Designing a minibinder against a DUF1572 domain-containing protein

An isoleucine sits on a helix of our target, an oily side chain in a stretch crowded with charged ones. The target is a DUF1572 domain-containing protein from Bacteroidota, possibly just one domain of it, and we began with a 65-residue minibinder. All the structures and binding effects here were predicted by computer, and none was measured.

The target sequence: MTLQEIYIQSVLSRFRGYKDLADKAIAQLTPEEMIVEPAPGANSVAVIVHHMVGNMLSRFTDFGTSDGEKEWRNRDSEFLTVTVWEEAAERIRWEDAWSVLFSNLEKLKPGDLEKKVTIRHEPHTAIDAINRQLAHYAYHVGQIVFLAKIIRKEQWSYLSIPPDASAAFNQTMEEKFRKPE

The starting binder: SLTEAEFVKRAKRLTRTAKKYIKKNPKYKDEAREFLKAVYKKDRKALGGQVPSFEEFEKIYDELK

Here is the predicted structure of the unmutated complex.
Amino acid sequence: MTLQEIYIQSVLSRFRGYKDLADKAIAQLTPEEMIVEPAPGANSVAVIVHHMVGNMLSRFTDFGTSDGEKEWRNRDSEFLTVTVWEEAAERIRWEDAWSVLFSNLEKLKPGDLEKKVTIRHEPHTAIDAINRQLAHYAYHVGQIVFLAKIIRKEQWSYLSIPPDASAAFNQTMEEKFRKPE
Amino acid sequence: SLTEAEFVKRAKRLTRTAKKYIKKNPKYKDEAREFLKAVYKKDRKALGGQVPSFEEFEKIYDELK
Repeated sequence: MTLQEIYIQSVLSRFRGYKDLADKAIAQLTPEEMIVEPAPGANSVAVIVHHMVGNMLSRFTDFGTSDGEKEWRNRDSEFLTVTVWEEAAERIRWEDAWSVLFSNLEKLKPGDLEKKVTIRHEPHTAIDAINRQLAHYAYHVGQIVFLAKIIRKEQWSYLSIPPDASAAFNQTMEEKFRKPE
Repeated sequence: SLTEAEFVKRAKRLTRTAKKYIKKNPKYKDEAREFLKAVYKKDRKALGGQVPSFEEFEKIYDELK
């Protein structure tokens, strides 16, 4: 295999791995847990998913032949508070975004990797544009996994705590997660 | 805004994805179909009603089984 073919295979493998990690973390959360904001001003898992979906569709739709920041993207809406997690709608949007990423990367030829692409008019090689997104989604998947573990441990702890210990534990959690006003 | 070609491409892709999701999660069939209907309605409004009716798209959806 050429270096370019090795690179394409490696990137596809890494994206599949990050999707799998995110899928496993999300599968453990209820719709109510998906929308929990862990602290004032911090994103819920649902908001992170919305941002990843919008970003992924923007970067990978017609990859290499259009700017990575699409005119139809409403980036600001991706960060709005999510108050309801509608399971089928959200899962279909998630799967759709990943399908766009994989289909566009799977059709890349070795010669495409050196081509110029733009994101907000800024020039990138196709390699650098792909590397940018690999790092970006690794960051967000890390957030999803970490938040999911925190949310699940806290709820499990509350259900198992004796009644006379509940207030002390809740106060500790409030102090731990409360931001200065 | 979406062009007619982009609308059709997006609708076909979402329909294919929804069918795959329904196959793995059959209890969500009705919810998934309502989602597609809502997306189609929103996109048609953005295009000023210049795309095929939802009934025409639902026929295409059924034919992609």

That isoleucine is the target's Ile92. At the start, the binder's Thr17, Ala18 and Tyr21 met it from the first helix, and Phe35 from the second. Nearby, the binder's Arg13 formed a salt bridge with the target's Asp96. Every edit was made in the binder, and each design was compared with the running best, initially this starting sequence.

Thr17Arg was predicted to diminish binding. Threonine had rested against the target's Ile92, Glu95 and Asp96. Arginine kept the acidic neighbors and reached Ser99, but left Ile92. A positive charge looks attractive here, yet the compact threonine probably fitted better.

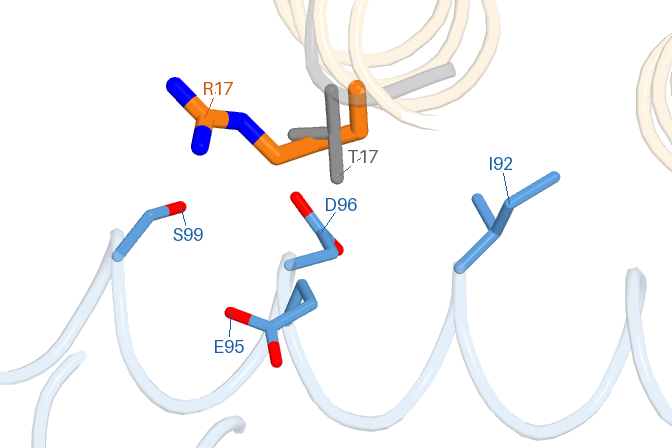
Thr17Arg beside the target's Ile92, Glu95, Asp96 and Ser99, with the old side chain gray, the new one orange and the target's residues blue. These views use one predicted model apiece and draw its polar contacts as dashes; the description keeps to bonds found in a majority of the models.

With Glu31Val, the design was much less likely to bind, by the model. This loop glutamate had touched the target's Ala88 and hydrogen-bonded to its backbone. Valine, whose side chain cannot hydrogen-bond, found no lasting contact.

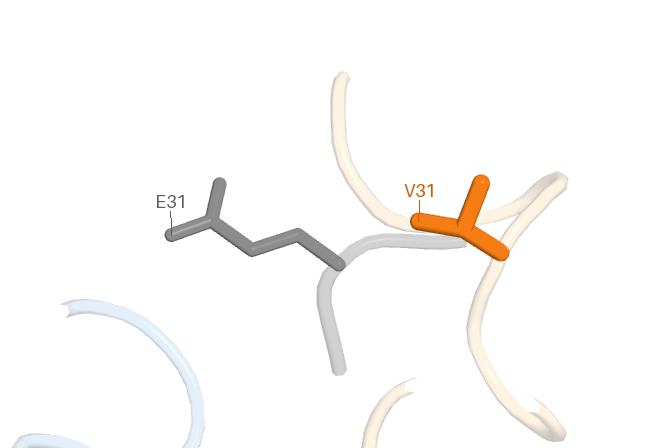
Glu31Val, with the old binder overlaid on the new pose and no target residue near enough to draw.

Arg13Leu was expected to hurt badly. Arginine had lain against the target's Asp96 and Val100 while pairing with the aspartate's charge. Leucine only grazed them, which suggests that both length and charge mattered.

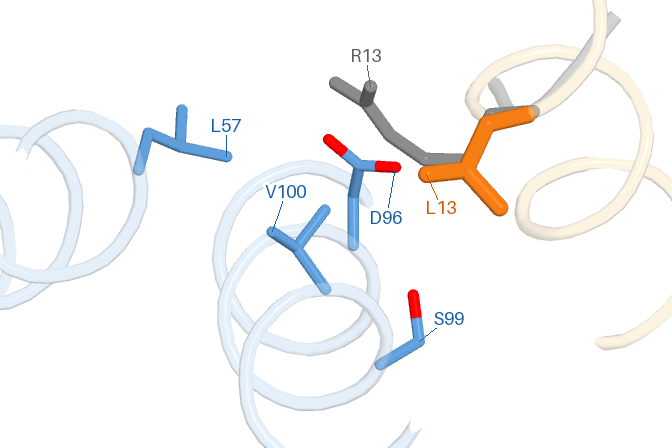
Arg13Leu with the target's Leu57, Asp96, Ser99 and Val100.

Lys9Met + Ala32Gln was predicted to destabilize the complex greatly. Lys9 had brushed the target's Asp62, and Ala32 its Ala88 and Ile92. Neither replacement held a contact, the binder shifted, and its Glu31 let go of Ala88. We cannot divide the blame between these edits.

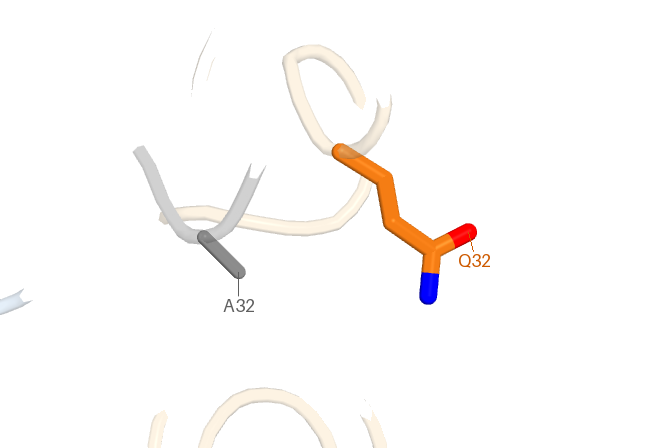
Ala32Gln, with the old binder overlaid on the new pose and no target residue within drawing range.

Ala18Val + Tyr21Arg made the design far less likely to bind, by the model. Ala18 had touched the target's Ile92, while the Tyr21 ring covered Ala88, Arg91 and Ile92. Afterward, the binder could not be placed reliably. Crowding at 18 or a positive charge near Arg91 might be responsible.

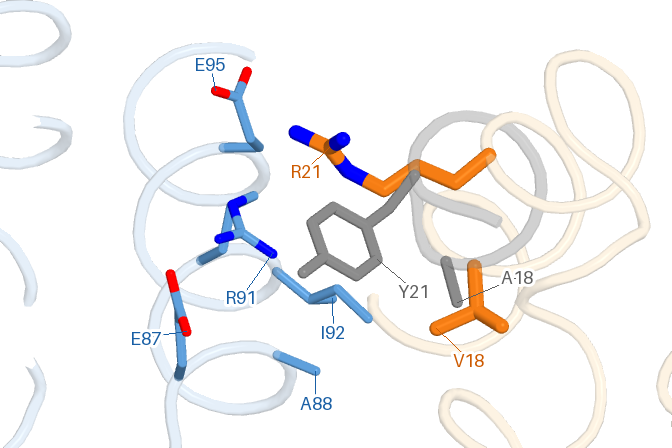
Ala18Val + Tyr21Arg with the target's Glu87, Ala88, Arg91, Ile92 and Glu95.

Ala18Arg, on its own, was predicted to be very harmful. Again no dependable bound arrangement emerged. The spot where alanine's methyl group met the target's Ile92 probably had little room for a long, charged side chain.

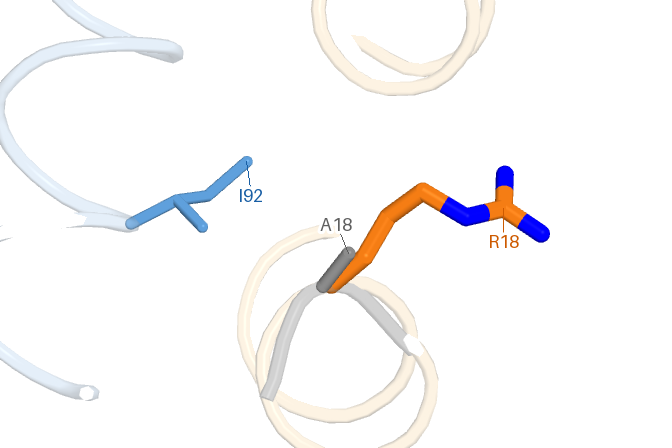
Ala18Arg next to the target's Ile92.

Phe35Leu was predicted to boost binding greatly. Phenylalanine had contacted the target's Ala89, Ile92 and Arg93, whereas leucine sat against Ala88, Ala89 and Ile92, all nonpolar. The binder shifted, so that its Leu2 met Trp72, its Val39 met Ala89, and its Thr17 hydrogen-bonded to Asp96. Meanwhile, its Tyr28 left Glu87 and its Glu31 left Ala88. The smaller side chain may have let the helices settle more snugly. This design became the running best, and Leu35 was carried forward.

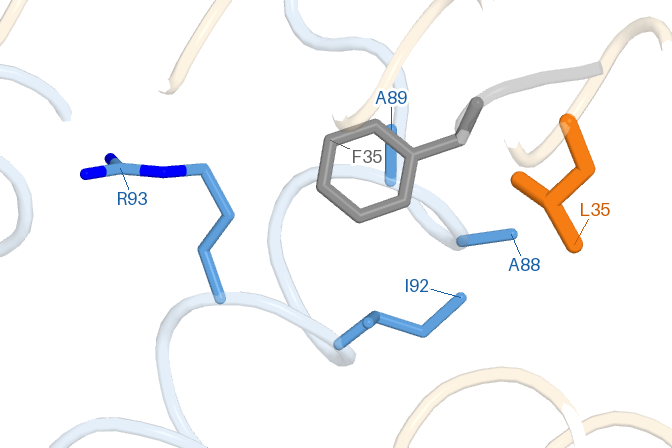
Phe35Leu with the target's Ala88, Ala89, Ile92 and Arg93.

Ala46Pro was expected to hurt severely. Ala46, at the end of the binder's second helix, had shared a backbone hydrogen bond with the target's Asn74. Proline lost it, and the binder's Lys42 lost its salt bridge to Glu86. Proline's rigid ring and missing amide hydrogen plausibly disrupted the local backbone.

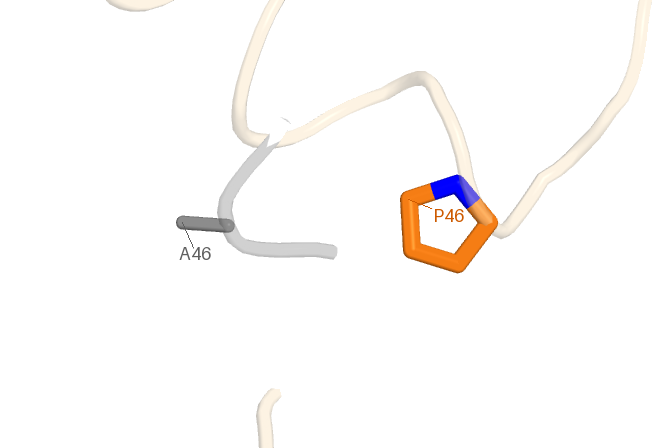
Ala46Pro, with the old binder overlaid on the new pose and the target too distant to draw.

For Tyr21Val + Leu47Phe, the prediction was a sharp drop in binding. Valine kept the target's Arg91 and Ile92 but traded Ala88 for Glu95. Phenylalanine lost the contact that Leu47, in a binder loop, had made with Trp72. The binder's Thr17 also lost its hydrogen bond to Asp96, and its Lys42 parted from Glu86. Either edit could have done the damage.

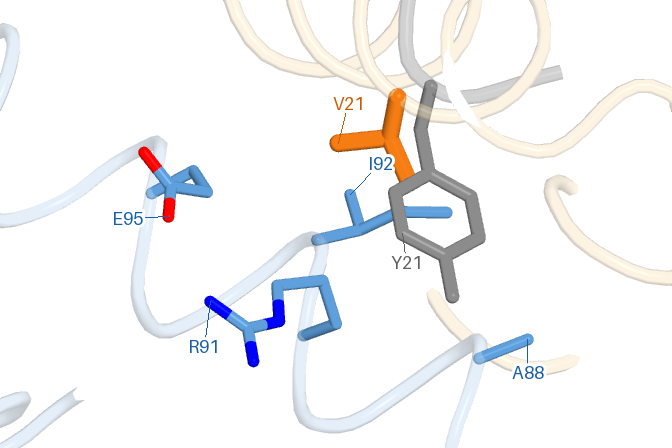
Tyr21Val with the target's Ala88, Arg91, Ile92 and Glu95.

Arg10Gly was predicted to destabilize the complex substantially. Arg10 had stood near the target's Arg93, and glycine removed that pairing of like charges. But the binder moved: its Glu31 regained Ala88, while its Leu35 lost Ala88 and its Val39 lost Ala89 and Ile92. Glycine's flexibility may have weakened the first helix, outweighing any relief from repulsion.

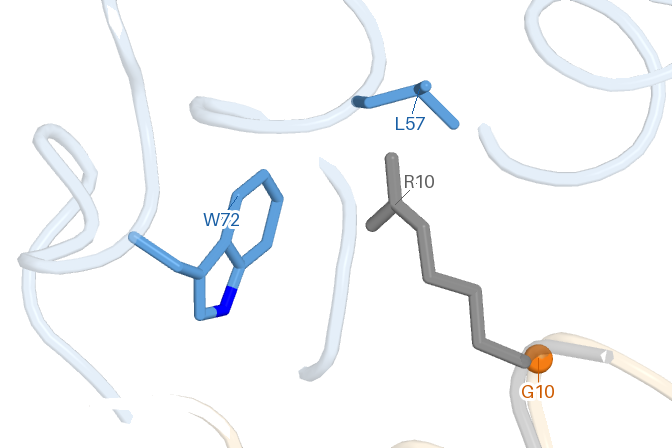
Arg10Gly with the target's Leu57 and Trp72.

Lys42Asn left the design much less likely to bind, by the model. Lysine had stretched across the target's Glu86, Ala89, Glu90 and Arg93, forming salt bridges with the glutamates. The short, polar asparagine only skimmed this surface, and the binder's Ala46 lost its bond to Asn74. The cause could have been lost charge, lost hydrocarbon contact, or both.

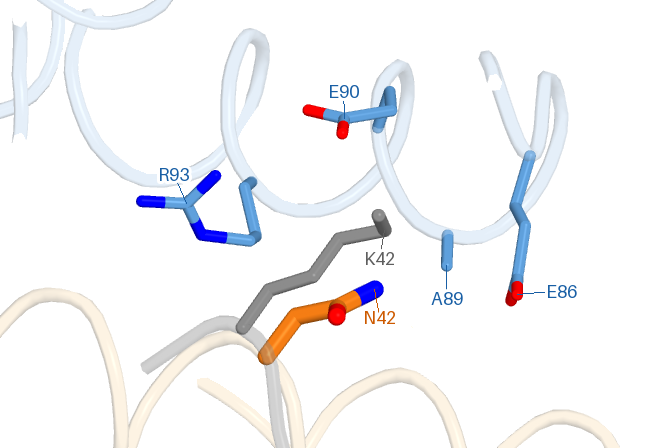
Lys42Asn with the target's Glu86, Ala89, Glu90 and Arg93.

Arg13Phe + Thr17Asn was predicted to be highly harmful. Together, these edits replaced the salt-bridge partner and the hydrogen-bond partner of the target's Asp96, and the binder's placement became uncertain. That fitted the earlier single edits at these positions, though it did not separate their effects.

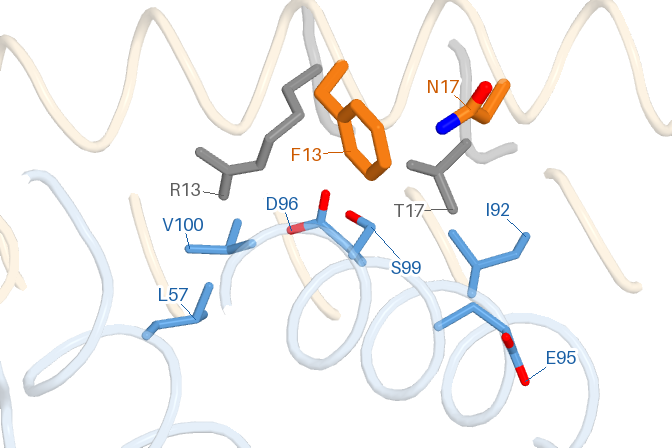
Arg13Phe + Thr17Asn, overlaid on the earlier design's pose, with the target's Leu57, Ile92, Glu95, Asp96, Ser99 and Val100.

Lys in place of leucine, the edit Leu47Lys, was expected to hurt a great deal. Leucine had leaned on the target's Trp72, but lysine made no persistent contact, and the binder's Lys42 slipped off Glu86 and Ala89. The tryptophan ring seemed better served by a compact, oily neighbor.

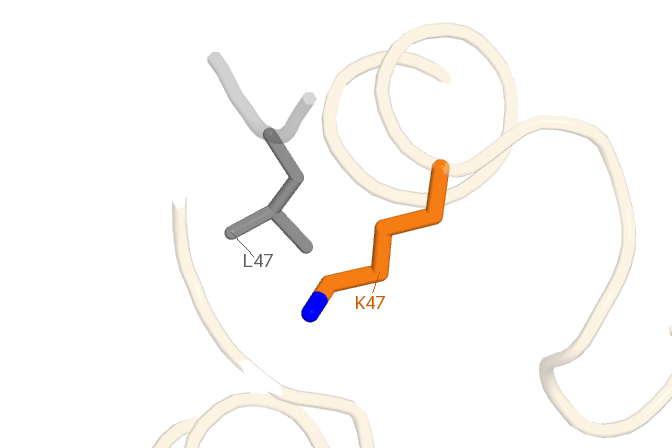
Leu47Lys, with the old binder overlaid on the new pose and no target residue close enough to show.

Lys42Leu + Ala46Gly was predicted to stabilize the complex. Leucine gave up lysine's salt bridges and its contact with the target's Glu86, but stayed against Ala89, Glu90 and Arg93. Glycine preserved the backbone bond to Asn74, and the binder's Arg10 no longer sat close to Arg93. Since leucine was accommodated where asparagine had fared poorly, hydrocarbon contact may matter more than charge at 42. Neither edit was tried alone, so the credit belongs to the pair. Both were carried forward in the new running best.

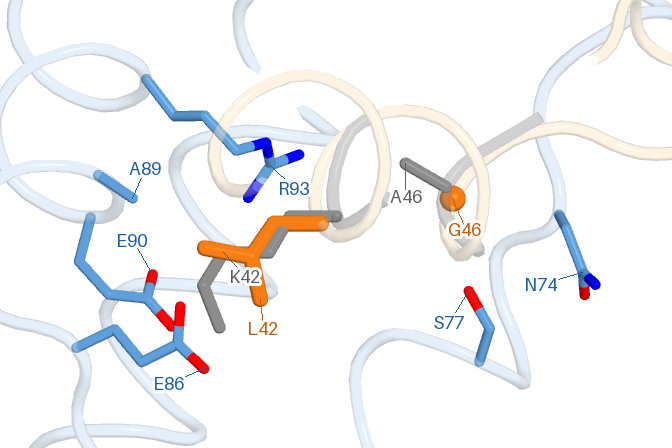
Lys42Leu + Ala46Gly with the target's Asn74, Ser77, Glu86, Ala89, Glu90 and Arg93.

Leu35His + Leu47Trp was predicted to diminish binding. The more polar histidine kept the target's Ala88 but lost Ala89 and Ile92, while the bulky tryptophan merely brushed Trp72 and Asn74. A new hydrogen bond from the backbone of the binder's Lys45 to Asn74 apparently could not make up for the poorer fit.

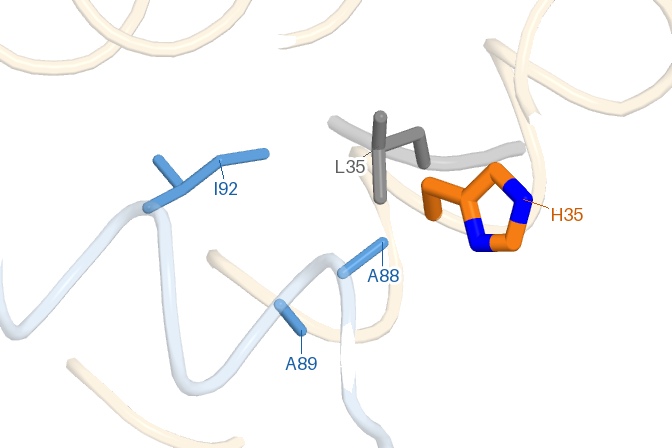
Leu35His with the target's Ala88, Ala89 and Ile92.

With Lys27Glu, the design was far less likely to bind, by the model. Neither side chain at this loop position held a contact with the target. Yet hydrogen bonds vanished elsewhere, from the binder's Thr17 to Asp96, Gly46 to Asn74, and Gly48 to Trp72. The contacts do not explain how the charge reversal reached so far.

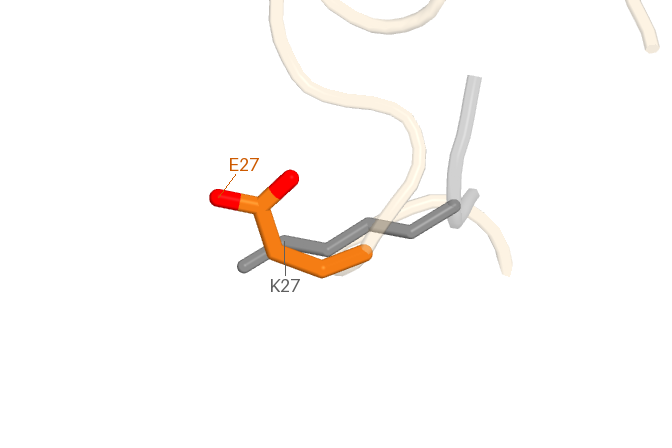
Lys27Glu, with no target residue near enough to draw.

The best design overall therefore carried Phe35Leu + Lys42Leu + Ala46Gly. It was much more likely to bind than the starting design, by the model, and its interface was predicted with confidence.

The final binder: SLTEAEFVKRAKRLTRTAKKYIKKNPKYKDEARELLKAVYKLDRKGLGGQVPSFEEFEKIYDELK

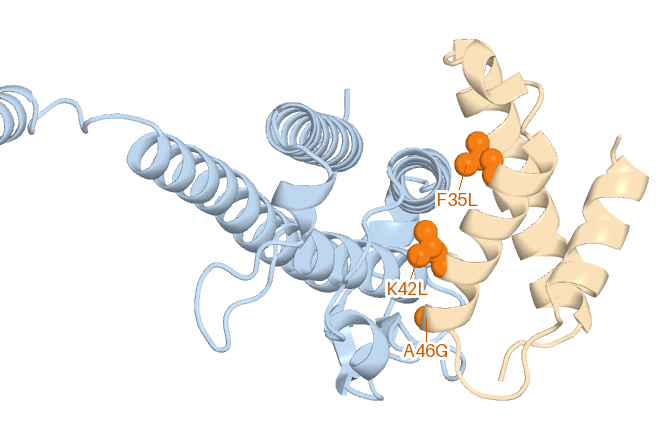
The whole final complex, with the target pale blue, the binder pale orange, and the side chains that differ from the start as orange spheres.

So what does this target want? The predictions favor a close, nonpolar fit over its Ala88, Ala89 and Ile92, supplied by the binder's small Ala18, aromatic Tyr21, Leu35 and Val39, with leucine preferred to phenylalanine at 35. At the target's Asp96, they favor a long, positive Arg13 and a compact, hydrogen-bonding Thr17. Along its Ala89, Glu90 and Arg93, they favor leucine at binder position 42, together with glycine at 46. At the target's Trp72 and Asn74, they favor Leu47 flanked by glycines that make backbone hydrogen bonds. The final model also paired the binder's Lys9 with Asp62 and its Asp43 with Arg93, though neither position was edited alone.

The predictions argue against arginine at binder positions 17 and 18, losing the charge at 13, glycine at 10, asparagine at 42, proline at 46 and lysine at 47. Aromatic rings at 47 also fared poorly, though only alongside other edits. And they advise care in the loop between the binder's helices, where valine at 31 and glutamate at 27 were both costly, even though position 27 had no steady contact to lose.